The binder covers a mostly helical patch on 28280_t:CDS:1, a protein from Gigasporaceae. One helix runs through a short, exposed loop into the next, mixing charged and hydrophobic side chains, and helices from further along the chain flank the site.

The target sequence is: MPKLLKQKCHLKKLESQKNKVQKIFKIITEFDHESLSKIHKILTDITNDTREEEMFQSIHEMPEPEKAKALLLFNSMRNPKGKHTNKIISPYLQKKALDFIKDPKNQIKKLKAENIELKSANRRLIRR

The starting design, an antibody Fv, is: VH: QVQLQESGPGLVKPSETLSLTCTVSGYSIGKFYKWNWIRQPFGKGLEWMGYISSLGRTNFNPSLKNRVTISRDTSKNQFSLKLSSVTAADTAVYYCARLEFLIEGDYWGQGTTVTVSS VL: DIQMTQSPSSLSASVGDRVTITCRASQDIDYYLNWYQQKPGKAPKLLIYYADTLQSGVPSRFSGSGSGTDYTFTISSLQPEDIATYFCQQSYRTPYTFGGGTKLEIK

Residues are numbered sequentially along each chain. All structures and binding changes here come from computer predictions, not lab measurements. Each trial modifies the working design, the best one so far.

The first trial pairs heavy-chain L55F with light-chain T94N, and the modelled interaction gets much weaker. Leu55 in CDR-H2 rests against target Lys26 and Ile27, while Thr94 in CDR-L3 hydrogen-bonds through its backbone to target Asp32. The variant cannot be placed reliably, so either substitution could be responsible.

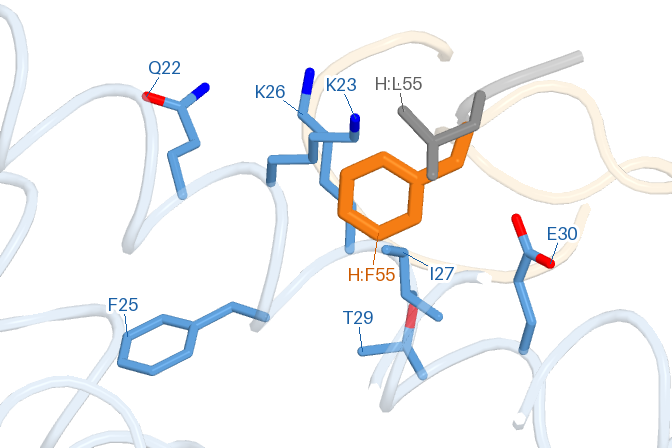
Heavy-chain L55F is overlaid on the earlier pose near target Lys26 and Ile27, with the old side chain gray, the new one orange and target residues blue. In every panel, a dashed line is a polar contact in that particular model; the text goes by what most predictions agree on, which may be fewer bonds.

With heavy-chain N59M and light-chain R93I, the design is predicted to bind far worse. Asn59 only grazes the target, but Arg93 lies against target Asp32 and Glu34, forming a salt bridge with the latter. Isoleucine cannot pair with a charge, a plausible cost, though the new pose is uncertain.

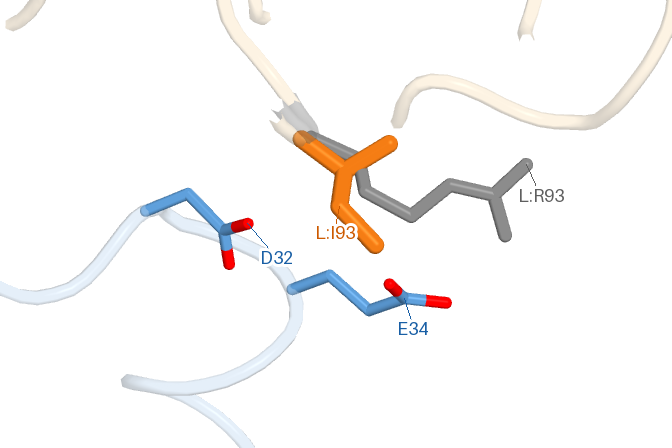
Light-chain R93I is overlaid on the earlier pose beside target Asp32 and Glu34.

Heavy-chain K31L and light-chain T53S together make the modelled interaction stronger. In CDR-H1, Lys31 only brushes target Lys26, whereas Leu31 makes a backbone hydrogen bond to it. Nearby, heavy-chain Phe32 gains contact with target Gln22 and heavy-chain Tyr33 with target Thr29, although some contacts elsewhere are lost. Removing a positive charge beside a target lysine may help the loop settle. Light-chain position 53 has no lasting target contact either way, but its contribution is not tested separately. Both substitutions enter the working design.

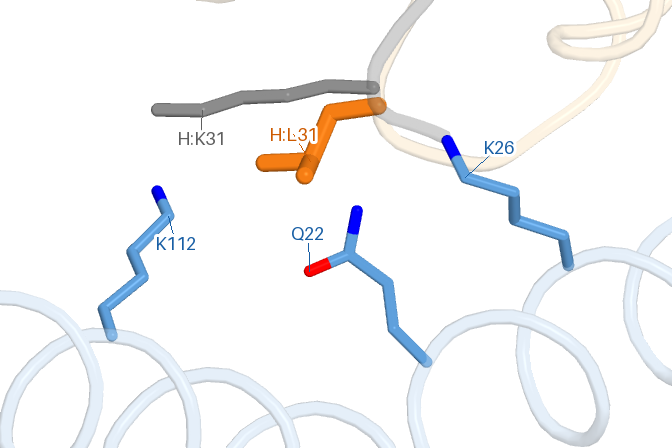
Heavy-chain K31L is shown with target Gln22, Lys26 and Lys112.

Next come heavy-chain K34N and light-chain R93K, and predicted binding falls sharply. Lys34 lies against target Glu30 and hydrogen-bonds to the backbone of target Phe31, which a short asparagine may not reach. Lys93 keeps arginine's charge but lacks its broad hydrogen-bonding tip. No dependable pose emerges to test either explanation.

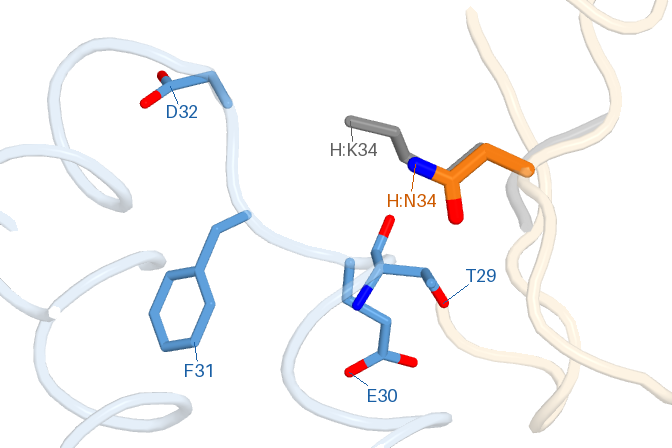
Heavy-chain K34N is overlaid on the earlier pose beside target Thr29 through Asp32.

Combining heavy-chain I103G with light-chain Y92W makes the modelled interaction much stronger. Trp92 preserves tyrosine's backbone hydrogen bonds and packing with target His33 and Glu34, and its larger ring also reaches target Ser37. In CDR-H3, Ile103 hardly meets the target, and Gly103 makes no lasting contact. However, neighbouring Glu104 now settles against target Pro104, and heavy-chain Lys34 gains a hydrogen bond to the target's Thr29 backbone. A broader ring and a more flexible loop may both contribute, and both substitutions are carried forward.

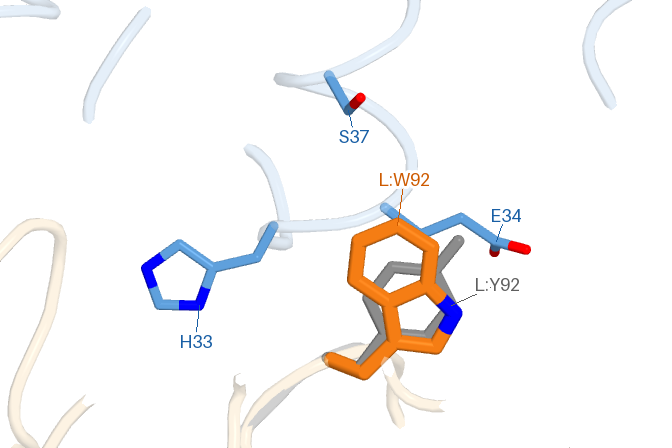
Light-chain Y92W is shown with target His33, Glu34 and Ser37.

Heavy-chain Y33T and S54H give a design predicted to bind much worse, with no trustworthy pose. Tyr33 spans target Thr29 and Ile108, a gap threonine is probably too small to fill. Histidine also adds bulk where Ser54 just skims target Lys26 and Thr29.

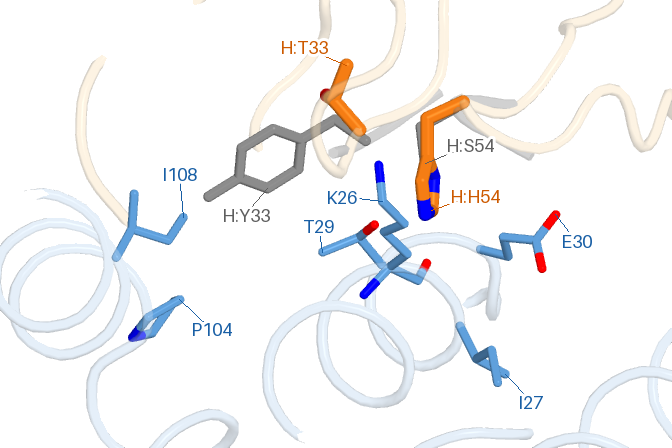
Heavy-chain Y33T and S54H are overlaid on the earlier pose near target Lys26, Thr29 and Ile108.

When heavy-chain E104L accompanies light-chain R93I, the modelled interaction weakens greatly. Glu104 sits against target Pro104 and Lys105, where a negative charge may be welcome, and Arg93 pairs with target Glu34. The pose is unresolved, but both variants carrying R93I fare badly, casting suspicion on the loss of that salt bridge.

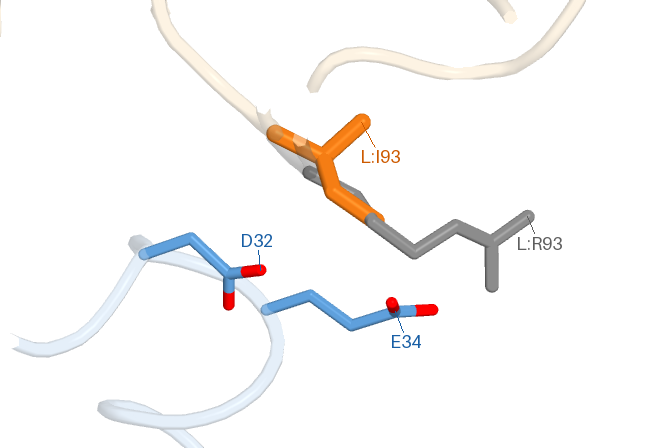
Light-chain R93I is shown beside target Asp32 and Glu34.

The following trial makes heavy-chain K34H and L55Y, and predicted binding is far worse. His34 bonds to the backbone of target Glu30, replacing lysine's bonds to the Thr29 and Phe31 backbone. Tyr55 keeps leucine's packing and adds a hydrogen bond to the backbone of target Lys23, while heavy-chain Phe101 loses target Ile28. Since position 55 retains its contacts, the loss of lysine's reach and charge seems the likelier cause.

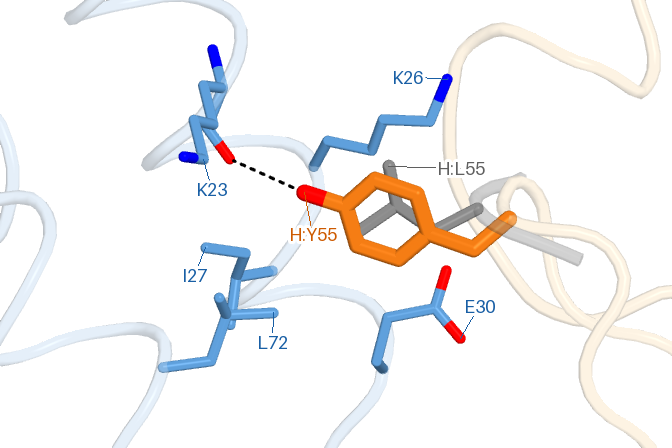
Heavy-chain L55Y is shown with target Lys23, Lys26, Ile27 and Glu30.

Heavy-chain N59R with light-chain S91N leaves the modelled interaction about the same. Arg59 lies against target Pro65 and forms a salt bridge with target Glu66, but also approaches the positive charge of target Lys69, so attraction and repulsion may cancel. Asn91 keeps serine's backbone hydrogen bond to target His33. Neither substitution is kept.

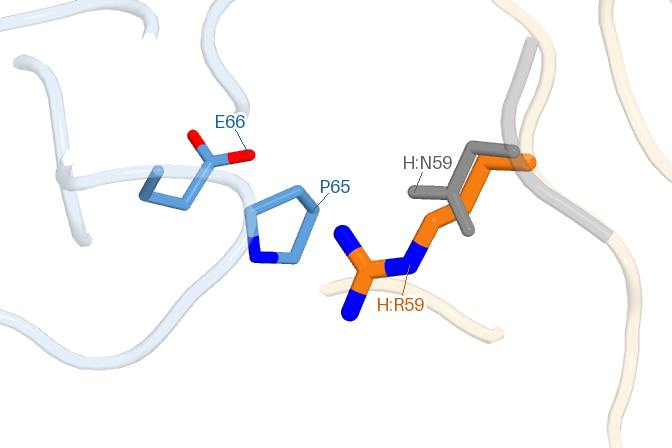
Heavy-chain N59R is shown with target Pro65 and Glu66.

After heavy-chain G30R and L31I, the design is predicted to bind far worse. Arg30 retains glycine's backbone hydrogen bond to target Lys26, but Ile31 loses leucine's. Heavy-chain Tyr33 also leaves target Ile108, and heavy-chain Lys34 loses its bond to target Thr29. Isoleucine's branch close to the backbone, or the loss of glycine's flexibility, may reshape CDR-H1.

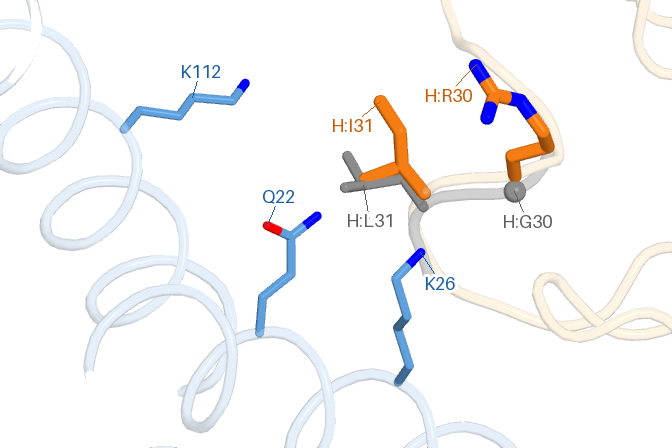
Heavy-chain G30R and L31I are shown with target Gln22, Lys26 and Lys112.

Heavy-chain S53Y and S54T weaken the modelled interaction severely. Ser53 sits against target Glu30 and hydrogen-bonds to it, in a space that may be too tight for tyrosine. Thr54 adds only a methyl group at a marginal contact. Crowding remains a guess because the pose is unreliable.

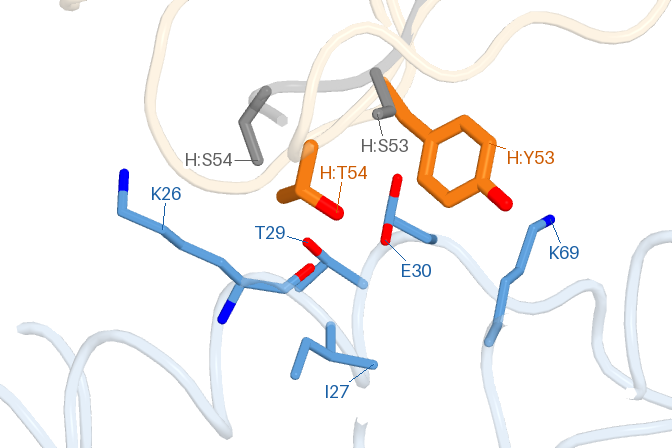
Heavy-chain S53Y and S54T are overlaid on the earlier pose near target Lys26, Thr29 and Glu30.

With heavy-chain K34Y and S53Y, predicted binding again drops steeply. Both original residues touch target Glu30, but the variant adopts a different pose, with Tyr34 bonding to target Thr50 and Tyr53 meeting target Asp45 and Glu54. The shift suggests that the original site cannot accommodate this pair of rings.

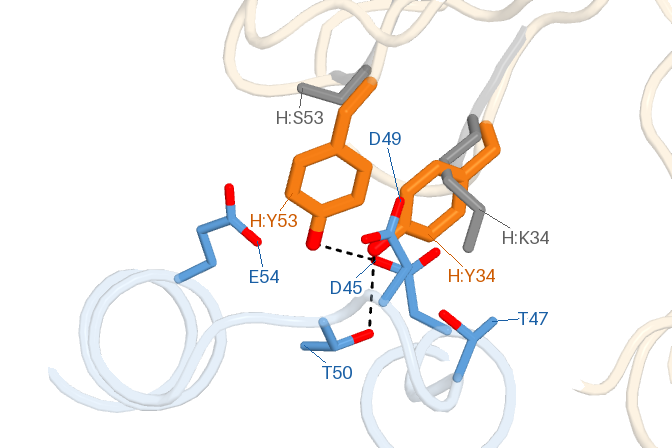
Heavy-chain K34Y and S53Y are shown near target Asp45, Thr50 and Glu54, with the old binder overlaid on the new pose.

Substituting heavy-chain F101T and light-chain T94R makes the modelled interaction much weaker. Phe101 fills the space among target Ile28, Thr29, His33 and Leu36, which a small polar threonine would probably leave partly empty. Arg94 might seem suited to target Asp32, but no credible pose shows such a pairing.

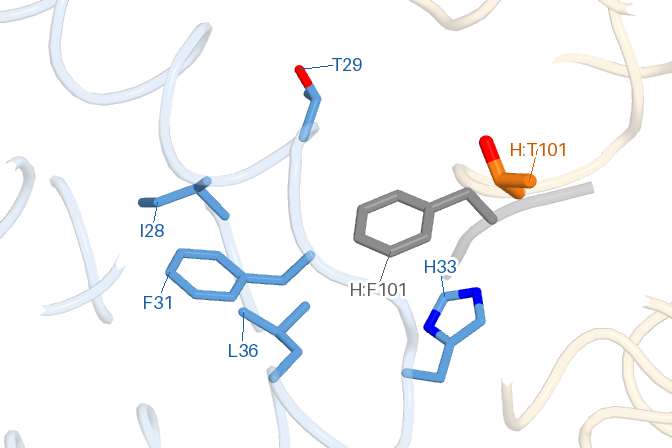
Heavy-chain F101T is shown with target Ile28, Thr29, His33 and Leu36.

Heavy-chain L55K and light-chain T94N are predicted to bind far worse, and the placement is again uncertain. Lysine brings a positive charge to where Leu55 meets target Lys26, Ile27 and Glu30. Asn94 replaces the threonine that bonds to target Asp32, as in the first trial, so it may account for both declines.

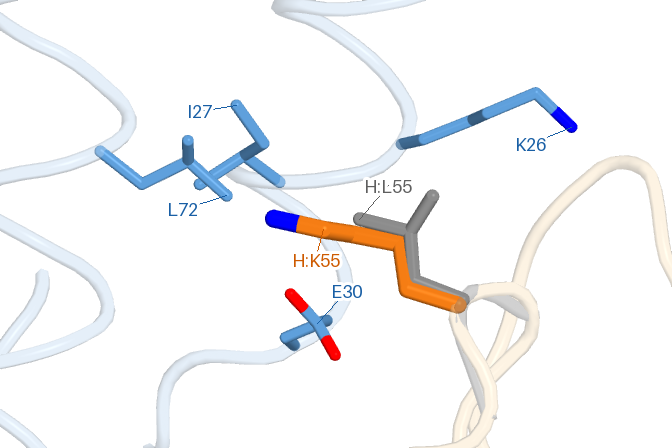
Heavy-chain L55K is overlaid on the earlier pose near target Lys26, Ile27 and Glu30.

Under heavy-chain Y27F and G30R, the modelled interaction gets weaker. Position 27 stays peripheral, brushing target Lys112 instead of Ile108, and Arg30 keeps the backbone bond to target Lys26. Further away, heavy-chain Arg57 and Phe101 lose packing against target Glu30 and Ile28, respectively. The local contacts do not explain the decline, though both G30R variants rank lower.

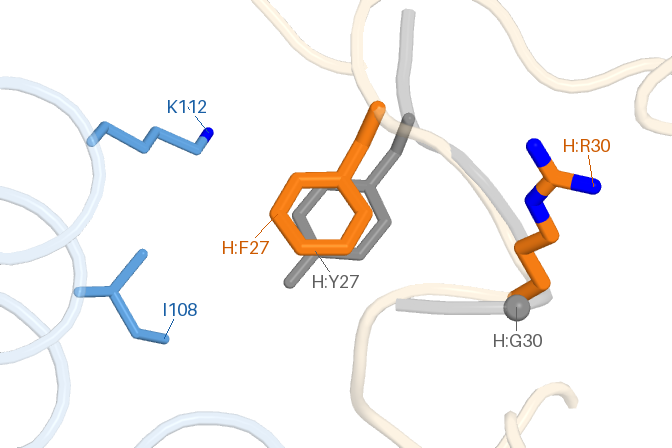
Heavy-chain Y27F and G30R are shown with target Ile108 and Lys112.

Light-chain S91T and R93H lower predicted binding greatly. Thr91 adds a hydrogen bond to target His33, and His93 touches target Asp32, but the salt bridge to target Glu34 becomes an ordinary hydrogen bond. Heavy-chain Lys34 and Leu102 also lose contacts. The added bond apparently cannot compensate, and the result fits a preference for arginine at light-chain position 93.

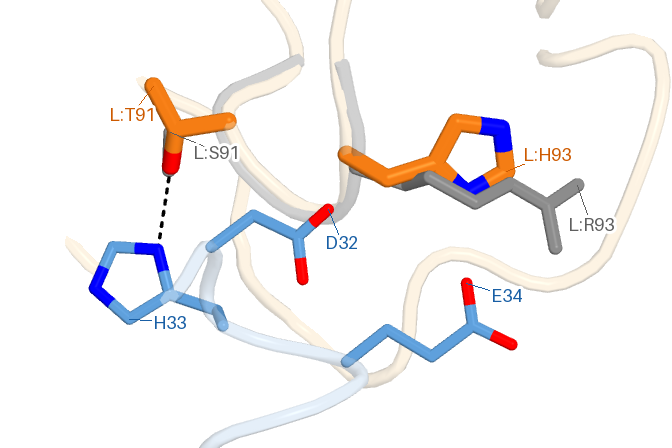
Light-chain S91T and R93H are shown with target Asp32, His33 and Glu34.

For heavy-chain Y27V with L102D, the modelled interaction is far weaker. Val27 gives up tyrosine's faint contact. Leu102 nestles among target His33, Leu36, Ile101 and Pro104, whereas Asp102 keeps only Pro104, and CDR-H1 loses bonds to target Lys26 and Thr29. A charged side chain probably suits this largely hydrophobic pocket poorly.

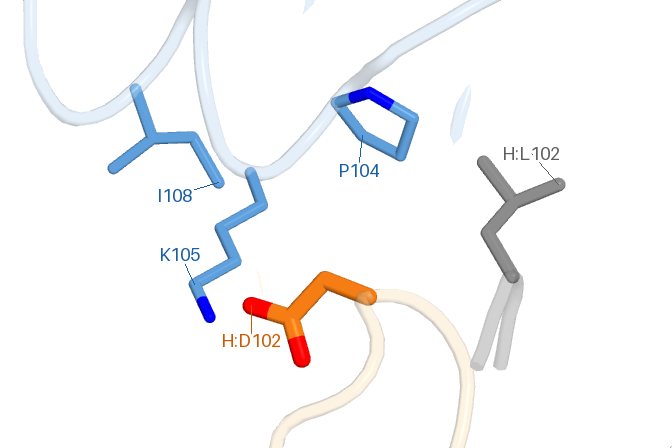
Heavy-chain L102D is shown near target Pro104, Lys105 and Ile108, with the old binder overlaid on the new pose.

The best design overall carries heavy-chain K31L and I103G with light-chain T53S and Y92W. It is predicted to bind far better than the start, and its interface is modelled with confidence.

Its sequence is: VH: QVQLQESGPGLVKPSETLSLTCTVSGYSIGLFYKWNWIRQPFGKGLEWMGYISSLGRTNFNPSLKNRVTISRDTSKNQFSLKLSSVTAADTAVYYCARLEFLGEGDYWGQGTTVTVSS VL: DIQMTQSPSSLSASVGDRVTITCRASQDIDYYLNWYQQKPGKAPKLLIYYADSLQSGVPSRFSGSGSGTDYTFTISSLQPEDIATYFCQQSWRTPYTFGGGTKLEIK

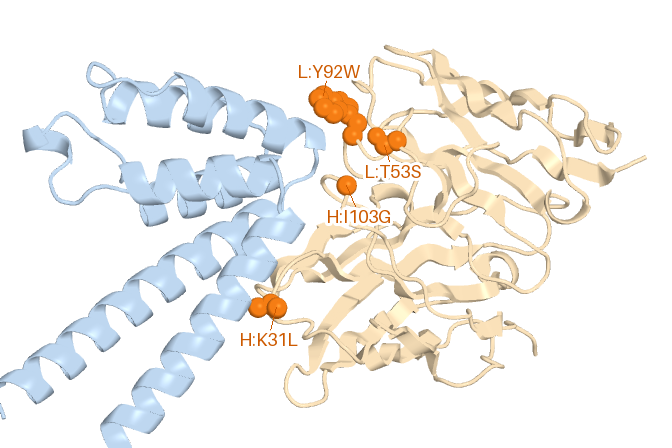
The final complex shows the target in pale blue, the binder in pale orange and the substituted side chains as orange spheres.

Because substitutions come in pairs, individual preferences remain inferences. The predictions favor a binder that grips the target from Lys26 to Ser37. On the heavy chain, that means hydrophobic Phe101 and Leu102 around target Leu36, and aromatic Phe32 and Tyr33 reaching target Ile108. Gly30 and Leu31 offer backbone bonds to target Lys26, with Leu55 packed nearby. Long, positive Lys34, small Ser53 and salt-bridging Arg57 surround target Glu30, while flexible Gly103 sits beside Glu104, which meets target Pro104 and Lys105.

On the light chain, the predictions favor a broad Trp92 ring over target His33, Glu34 and Ser37, Arg93 paired with target Glu34, and Thr94 beside target Asp32. They argue against crowding target Glu30 with rings, putting small polar or charged residues in place of the hydrophobic CDR-H3 pair, and trading away heavy-chain Lys34 or light-chain Arg93, even for new hydrogen bonds.